# Fitting a nanobody to an acidic site on a SUKH-1 protein

How does a binder grip a surface where carboxylates, aromatic rings and exposed glycine backbone lie side by side? Polar groups that give up water need new partners, while nonpolar groups need close cover. Here that problem is posed by an SMI1/KNR4 family (SUKH-1) protein from Eubacteriales.

Target: MWAKFDFNDPYEGEIIESINNIPIPVEYIDFMKKHNGGEGDTGKSWLLLYPFEELVEINEDYQEYLKDGFIIGSNGGGELFGINGDGKYFIVPDIVEEEYLTVIGNSIENLPEDINRYWSNQ

Starting nanobody: QVQLVESGGGLVQAGGSLRLSCAASGRTLRHYTMGWFRQAPGKERDIVAAIFGSKGRAYYADSVKGRFTISRDNAKNTVYLQMNSLKPEDTAVYYCNAGFGFGPYPGGSQSWGQGTQVTVSS

Every structure and effect on binding is computed, not measured, and reflects how a structure prediction model judges the interface. Numbering is sequential along each chain, not an antibody scheme. All substitutions are in the binder, and each round builds on the running best, initially the starting nanobody.

## Round 1: P106F

Pro106, in the binder's CDR3 loop, rests against target Lys44 and Trp119. How should P106F rank against the running best?

Result: Below it in predicted binding. No reliable pose emerges, so contacts cannot explain why.

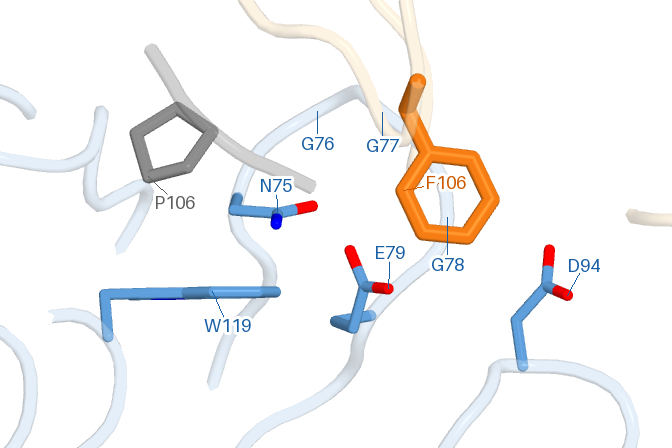
P106F overlaid on the earlier pose near target Glu79 and Trp119, with the old side chain gray, the new one orange and target residues blue. Dashes in these pictures mark polar contacts in a single prediction; the text counts only contacts that most of the models share.

## Round 2: R30S and P106D

Binder Arg30, in CDR1, forms a salt bridge with target Glu57 and touches Ile58; binder Pro106 meets target Lys44 and Trp119. How do R30S and P106D alter recognition?

Result: Predicted recognition worsens. The pose is uncertain, but a more negative binder may suit this acidic site less.

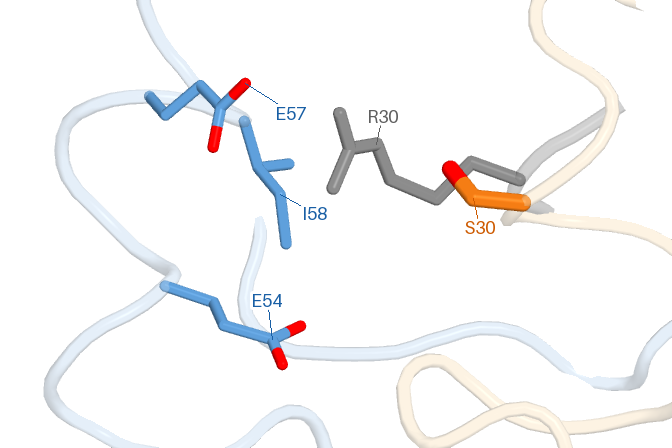
R30S overlaid on the earlier pose, near target Glu57 and Ile58.

## Round 3: R30K and S109L

Binder Arg30 pairs with target Glu57, and CDR3's Ser109 bonds backbone to backbone with target Gly77. Is R30K with S109L affinity-enhancing, affinity-reducing or neutral?

Result: Affinity-reducing, as modelled. Charge is preserved, and without a dependable pose the cause stays open.

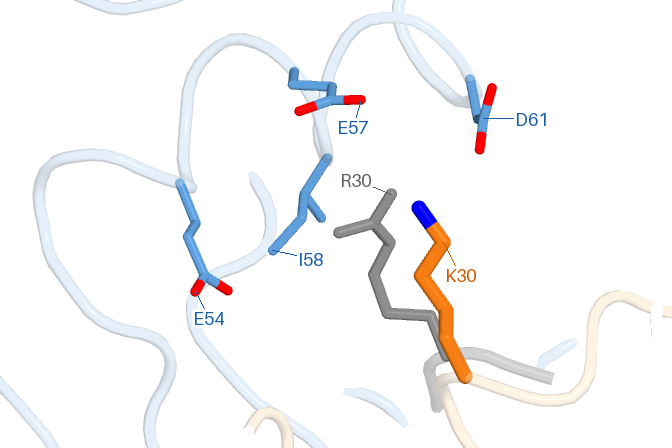
R30K near target Glu54, Glu57 and Ile58.

## Round 4: R27E

CDR1's Arg27 makes a salt bridge with target Asp94 and leans on Ile95. Where should R27E rank?

Result: Below the running best in predicted binding. The placement is uncertain, but glutamate plausibly turns attraction to Asp94 into repulsion.

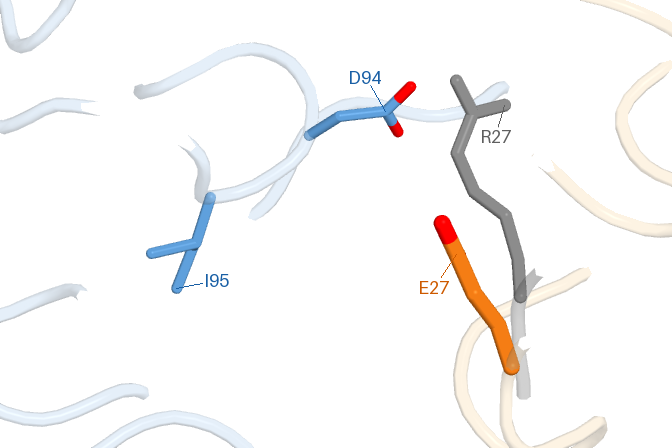
R27E near target Asp94 and Ile95.

## Round 5: Y105L and G107V

CDR3's Tyr105 hydrogen-bonds to target Asp41 and lies along Lys44 and Ser45; binder Gly107 grazes target Glu79 and Trp119. What do Y105L and G107V do to recognition?

Result: It is predicted to worsen. No trustworthy pose distinguishes the loss of tyrosine from possible crowding by valine.

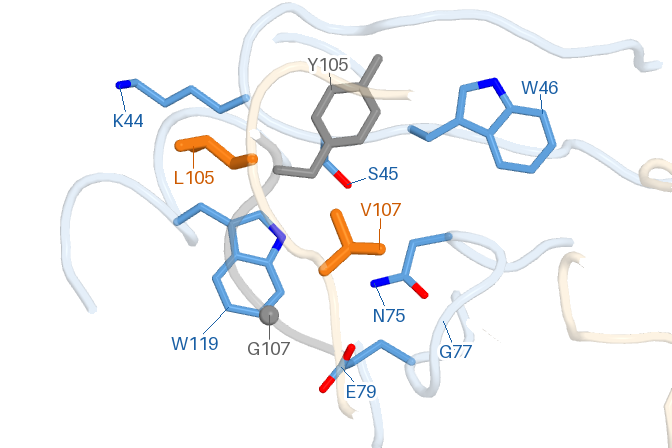
Y105L and G107V near target Lys44, Glu79 and Trp119.

## Round 6: R27A and H31Y

Binder Arg27 pairs with target Asp94. CDR1's His31 hydrogen-bonds to target Tyr50 and Tyr62 and touches Leu80. How would you classify R27A with H31Y?

Result: Predicted to reduce affinity. The complex is too uncertain to apportion blame.

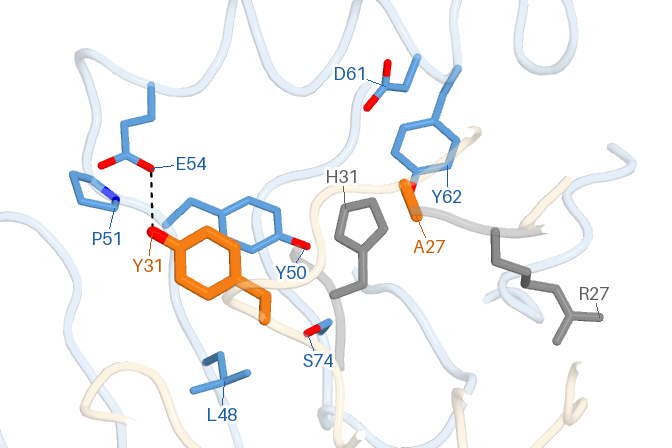
H31Y and R27A, with target Tyr50, Tyr62 and Ser74.

## Round 7: S54D

CDR2's Ser54 sits against target Pro51. How should S54D rank?

Result: Above the running best in predicted binding, so it is carried forward. Asp54 touches target Leu48 and makes a backbone hydrogen bond to Glu39, despite their like charges. Binder Lys55 gains a salt bridge to target Asp6 and a backbone bond to Glu39. These gains apparently outweigh the losses, including binder Arg30's bridge to target Glu57.

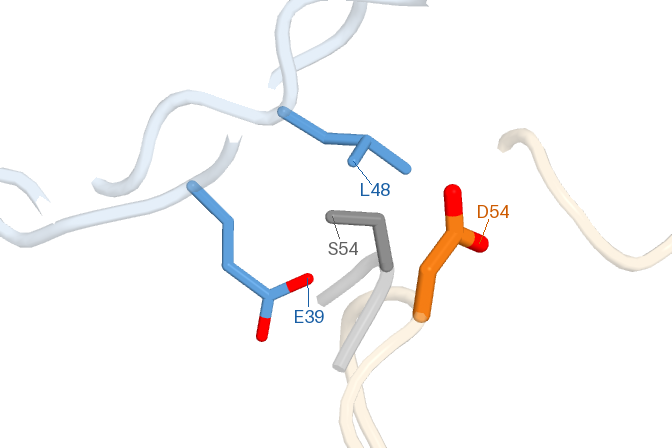
S54D near target Glu39 and Leu48, with the old binder overlaid on the new pose.

## Round 8: H31Y

Binder His31 still bonds to target Tyr50 and Tyr62. How does H31Y alone alter recognition?

Result: Predicted recognition worsens sharply. No convincing pose appears; tyrosine may be too large to reproduce histidine's bonding geometry.

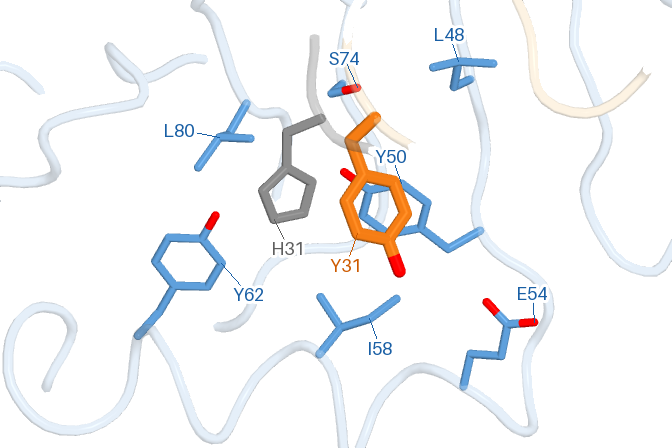
H31Y near target Tyr50, Tyr62 and Leu80.

## Round 9: Y105F and S109G

Binder Tyr105 bonds to target Asp41 and contacts Lys44, Ser45 and Trp46; binder Ser109 currently has no stable partner. Do Y105F and S109G enhance affinity, reduce it or leave it alone?

Result: They reduce predicted affinity. Phe105 keeps most of the packing but loses Trp46 and the Asp41 bond, while Gly109 brushes target Gly77. The missing hydroxyl may matter, as may a looser loop.

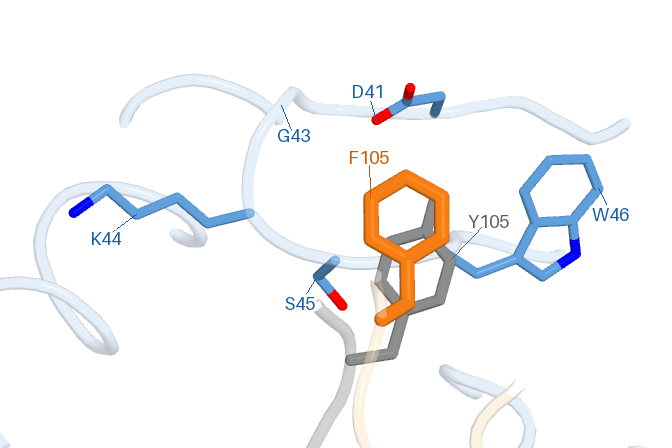
Y105F near target Asp41, Lys44 and Trp46.

## Round 10: Y32L and Y105W

CDR1's Tyr32 hydrogen-bonds to target Asp94, as binder Tyr105 does to target Asp41. Where should Y32L with Y105W rank?

Result: Far below the running best in predicted binding. The pose is unresolved, though both substitutions remove hydroxyls that probably help secure target carboxylates.

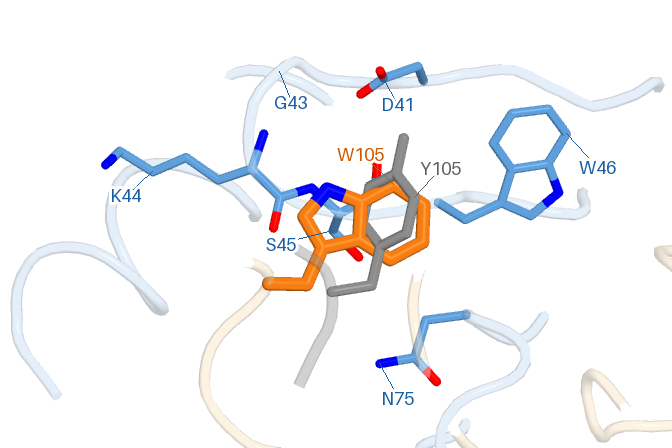
Y105W near target Asp41, Ser45 and Trp46.

## Round 11: R30K and R57E

Binder Arg30 now touches target Tyr50 and pairs with Glu54. CDR2's Arg57 bridges to target Asp6 and Glu39 and rests on Trp46. How do R30K and R57E affect recognition?

Result: It worsens in the model. Lys30 retains its partners, whereas Glu57 on the binder holds none, making charge reversal the likelier cause.

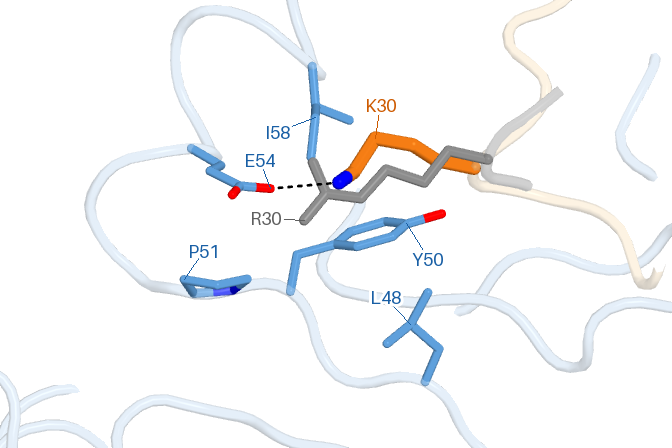
R30K near target Tyr50 and Glu54.

## Round 12: F100L and G101Q

In CDR3, Phe100 skims target Gly76, and binder Gly101 makes no lasting contact. How would you classify F100L with G101Q?

Result: Affinity-enhancing by prediction, and both are kept. Leu100 still only skims Gly76, but Gln101 settles against target Gly77, and binder Phe52 gains target Leu48, Asn75 and Gly76. Better cover of the glycine stretch may outweigh contacts lost elsewhere, though neither substitution can be credited alone.

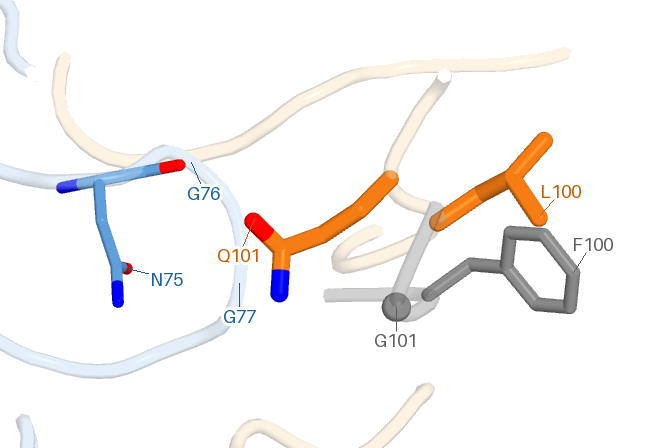
G101Q and F100L near target Asn75, Gly76 and Gly77.

## Round 13: H31R and R57Y

Binder His31 links target Tyr50 and Tyr62; binder Arg57 pairs with target Glu39 and touches Trp46. How should H31R with R57Y rank?

Result: Far below the running best in predicted binding. Tyr57 bonds to target Asp6. Arg31 gains a salt bridge to target Glu54 but loses hydrogen bonds to the tyrosines and Gly76, probably a poor trade.

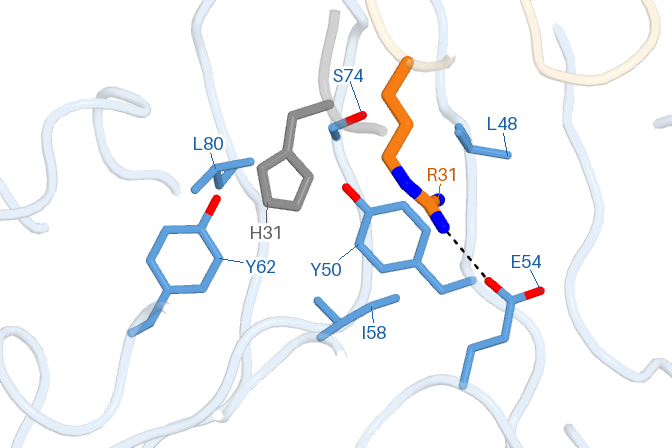
H31R near target Tyr50, Glu54 and Tyr62.

## Round 14: R57Y and P104D

Binder Arg57 meets target Glu39 and Trp46, while CDR3's Pro104 has no consistent partner. How do R57Y and P104D alter recognition?

Result: Predicted recognition improves, and both join the running best. Tyr57 bonds to target Asp6 and lies against Glu39 and Trp46. Binder Asp104 finds no steady partner, so tyrosine seems the likelier contributor, although a change in loop shape could help. This also points to H31R as the previous round's liability.

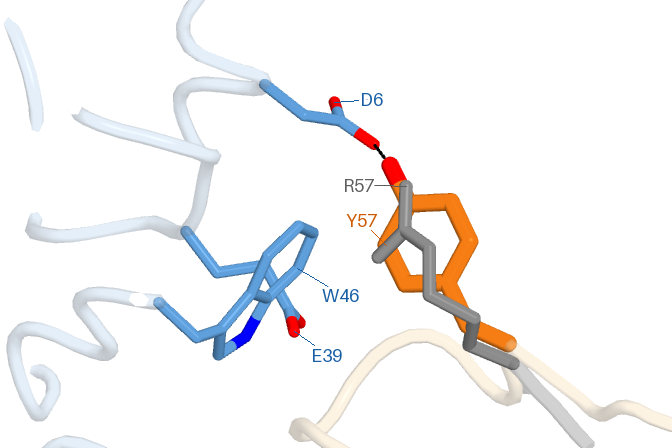
R57Y near target Asp6, Glu39 and Trp46.

## Round 15: Y105R

Binder Tyr105 bonds to target Asp41 and lines Lys44, Ser45 and Trp46. Is Y105R affinity-enhancing, affinity-reducing or neutral?

Result: Affinity-reducing, as computed. Arg105 leaves those partners to pair with target Glu79 and touch Trp119. A salt bridge apparently cannot replace tyrosine's fit.

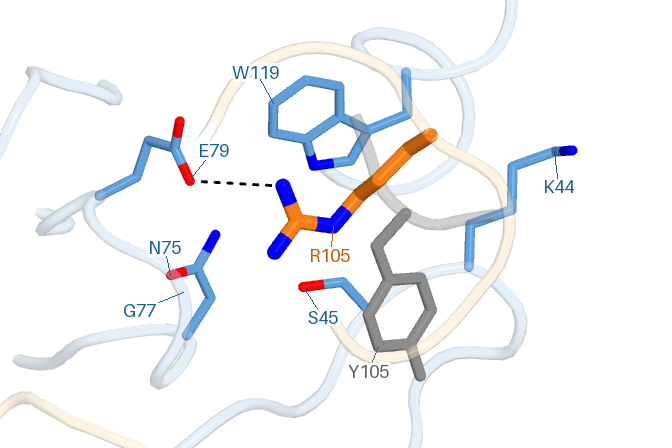
Y105R near target Glu79 and Trp119, with the old binder overlaid on the new pose.

## Round 16: H31R and Y105W

Binder His31 bonds to target Tyr50 and Tyr62, and binder Tyr105 to target Asp41. Where should H31R with Y105W rank?

Result: Far below the running best in predicted binding. Arg31 merely rests on Tyr50, and Trp105 preserves the packing without the Asp41 bond. Bulk seems a poor substitute for these hydrogen bonds.

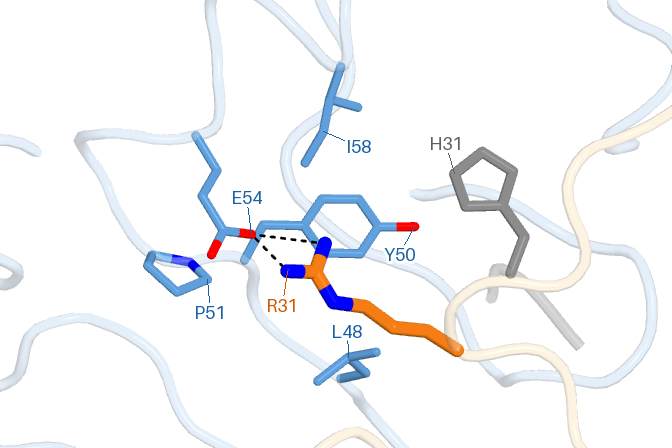
H31R near target Tyr50 and Glu54, with the old binder overlaid on the new pose.

## Round 17: Q101N and Y105T

Binder Gln101 touches target Gly77, and binder Tyr105 spans target Asp41, Lys44, Ser45 and Trp46. What do Q101N and Y105T do to recognition?

Result: It is expected to worsen. Asn101 scarcely reaches Gly77, and Thr105 contacts only target Ser45 and Trp119. Both side chains may be too short.

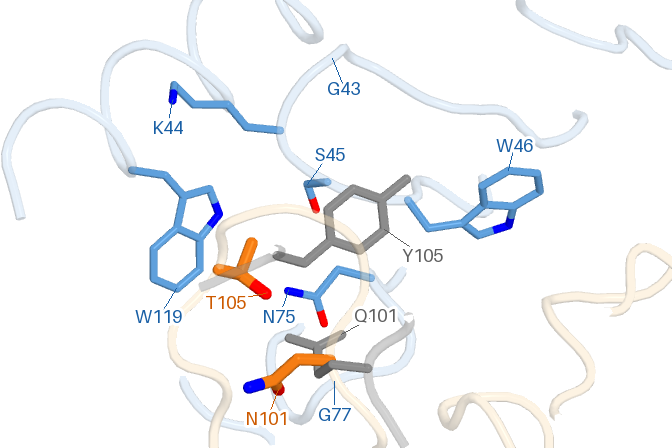
Y105T and Q101N near target Ser45, Gly77 and Trp119.

## Round 18: H31S

Binder His31 bonds to target Tyr50, Tyr62 and the Gly76 backbone, and nestles against Ser74 and Leu80. How would you classify H31S?

Result: Strongly affinity-reducing in the prediction. Ser31 keeps the Tyr50 and Gly76 bonds but loses Tyr62 and the packing. Since larger residues also fare poorly, histidine's particular shape and bonding seem to matter.

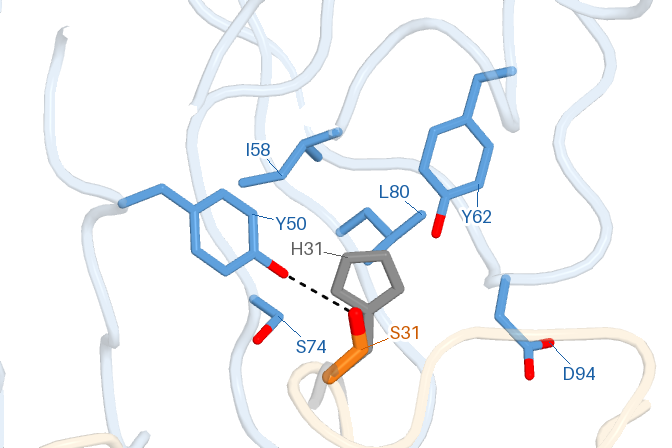
H31S near target Tyr50, Tyr62 and Leu80.

## What this target wants

The overall best comes from round 14 and carries S54D, R57Y, F100L, G101Q and P104D. Its predicted binding is far better than the start's, with a confidently modelled interface.

Final nanobody: QVQLVESGGGLVQAGGSLRLSCAASGRTLRHYTMGWFRQAPGKERDIVAAIFGDKGYAYYADSVKGRFTISRDNAKNTVYLQMNSLKPEDTAVYYCNAGLQFGDYPGGSQSWGQGTQVTVSS

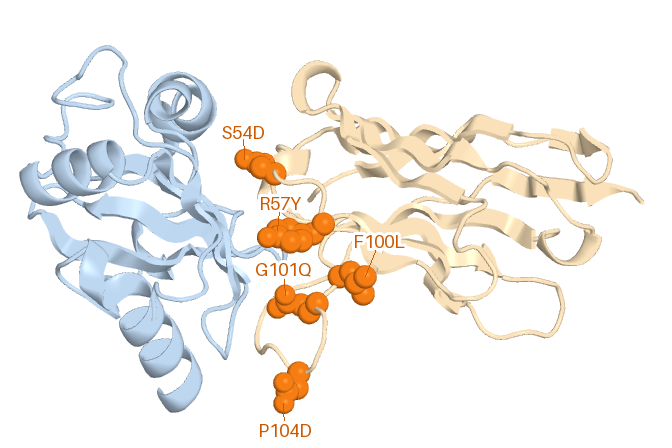
The final complex, with the target pale blue, the binder pale orange and changed side chains as orange spheres.

The predictions favor precisely placed hydrogen bonds backed by packing. The clearest cases are binder His31, linking target Tyr50 and Tyr62, and binder Tyr105, offering its hydroxyl to target Asp41. They also favor positive Arg27 beside target Asp94 and, less certainly, binder Tyr32 there and a positive residue at binder position 30.

In CDR2, they favor Asp54, Lys55 and Tyr57 around target Asp6, Glu39 and Trp46. In CDR3, they favor keeping Pro106 against target Trp119, and Gln101 reaching target Gly77. Binder Tyr57, Leu100, Gln101 and Asp104 are supported only through paired substitutions.

They argue against replacing binder His31 or Tyr105, and against glutamate at binder positions 27 and, probably, 57. Charge alone is an unreliable guide here: an added aspartate can improve predicted binding, while a new salt bridge may not repay the loss of a well-fitted ring.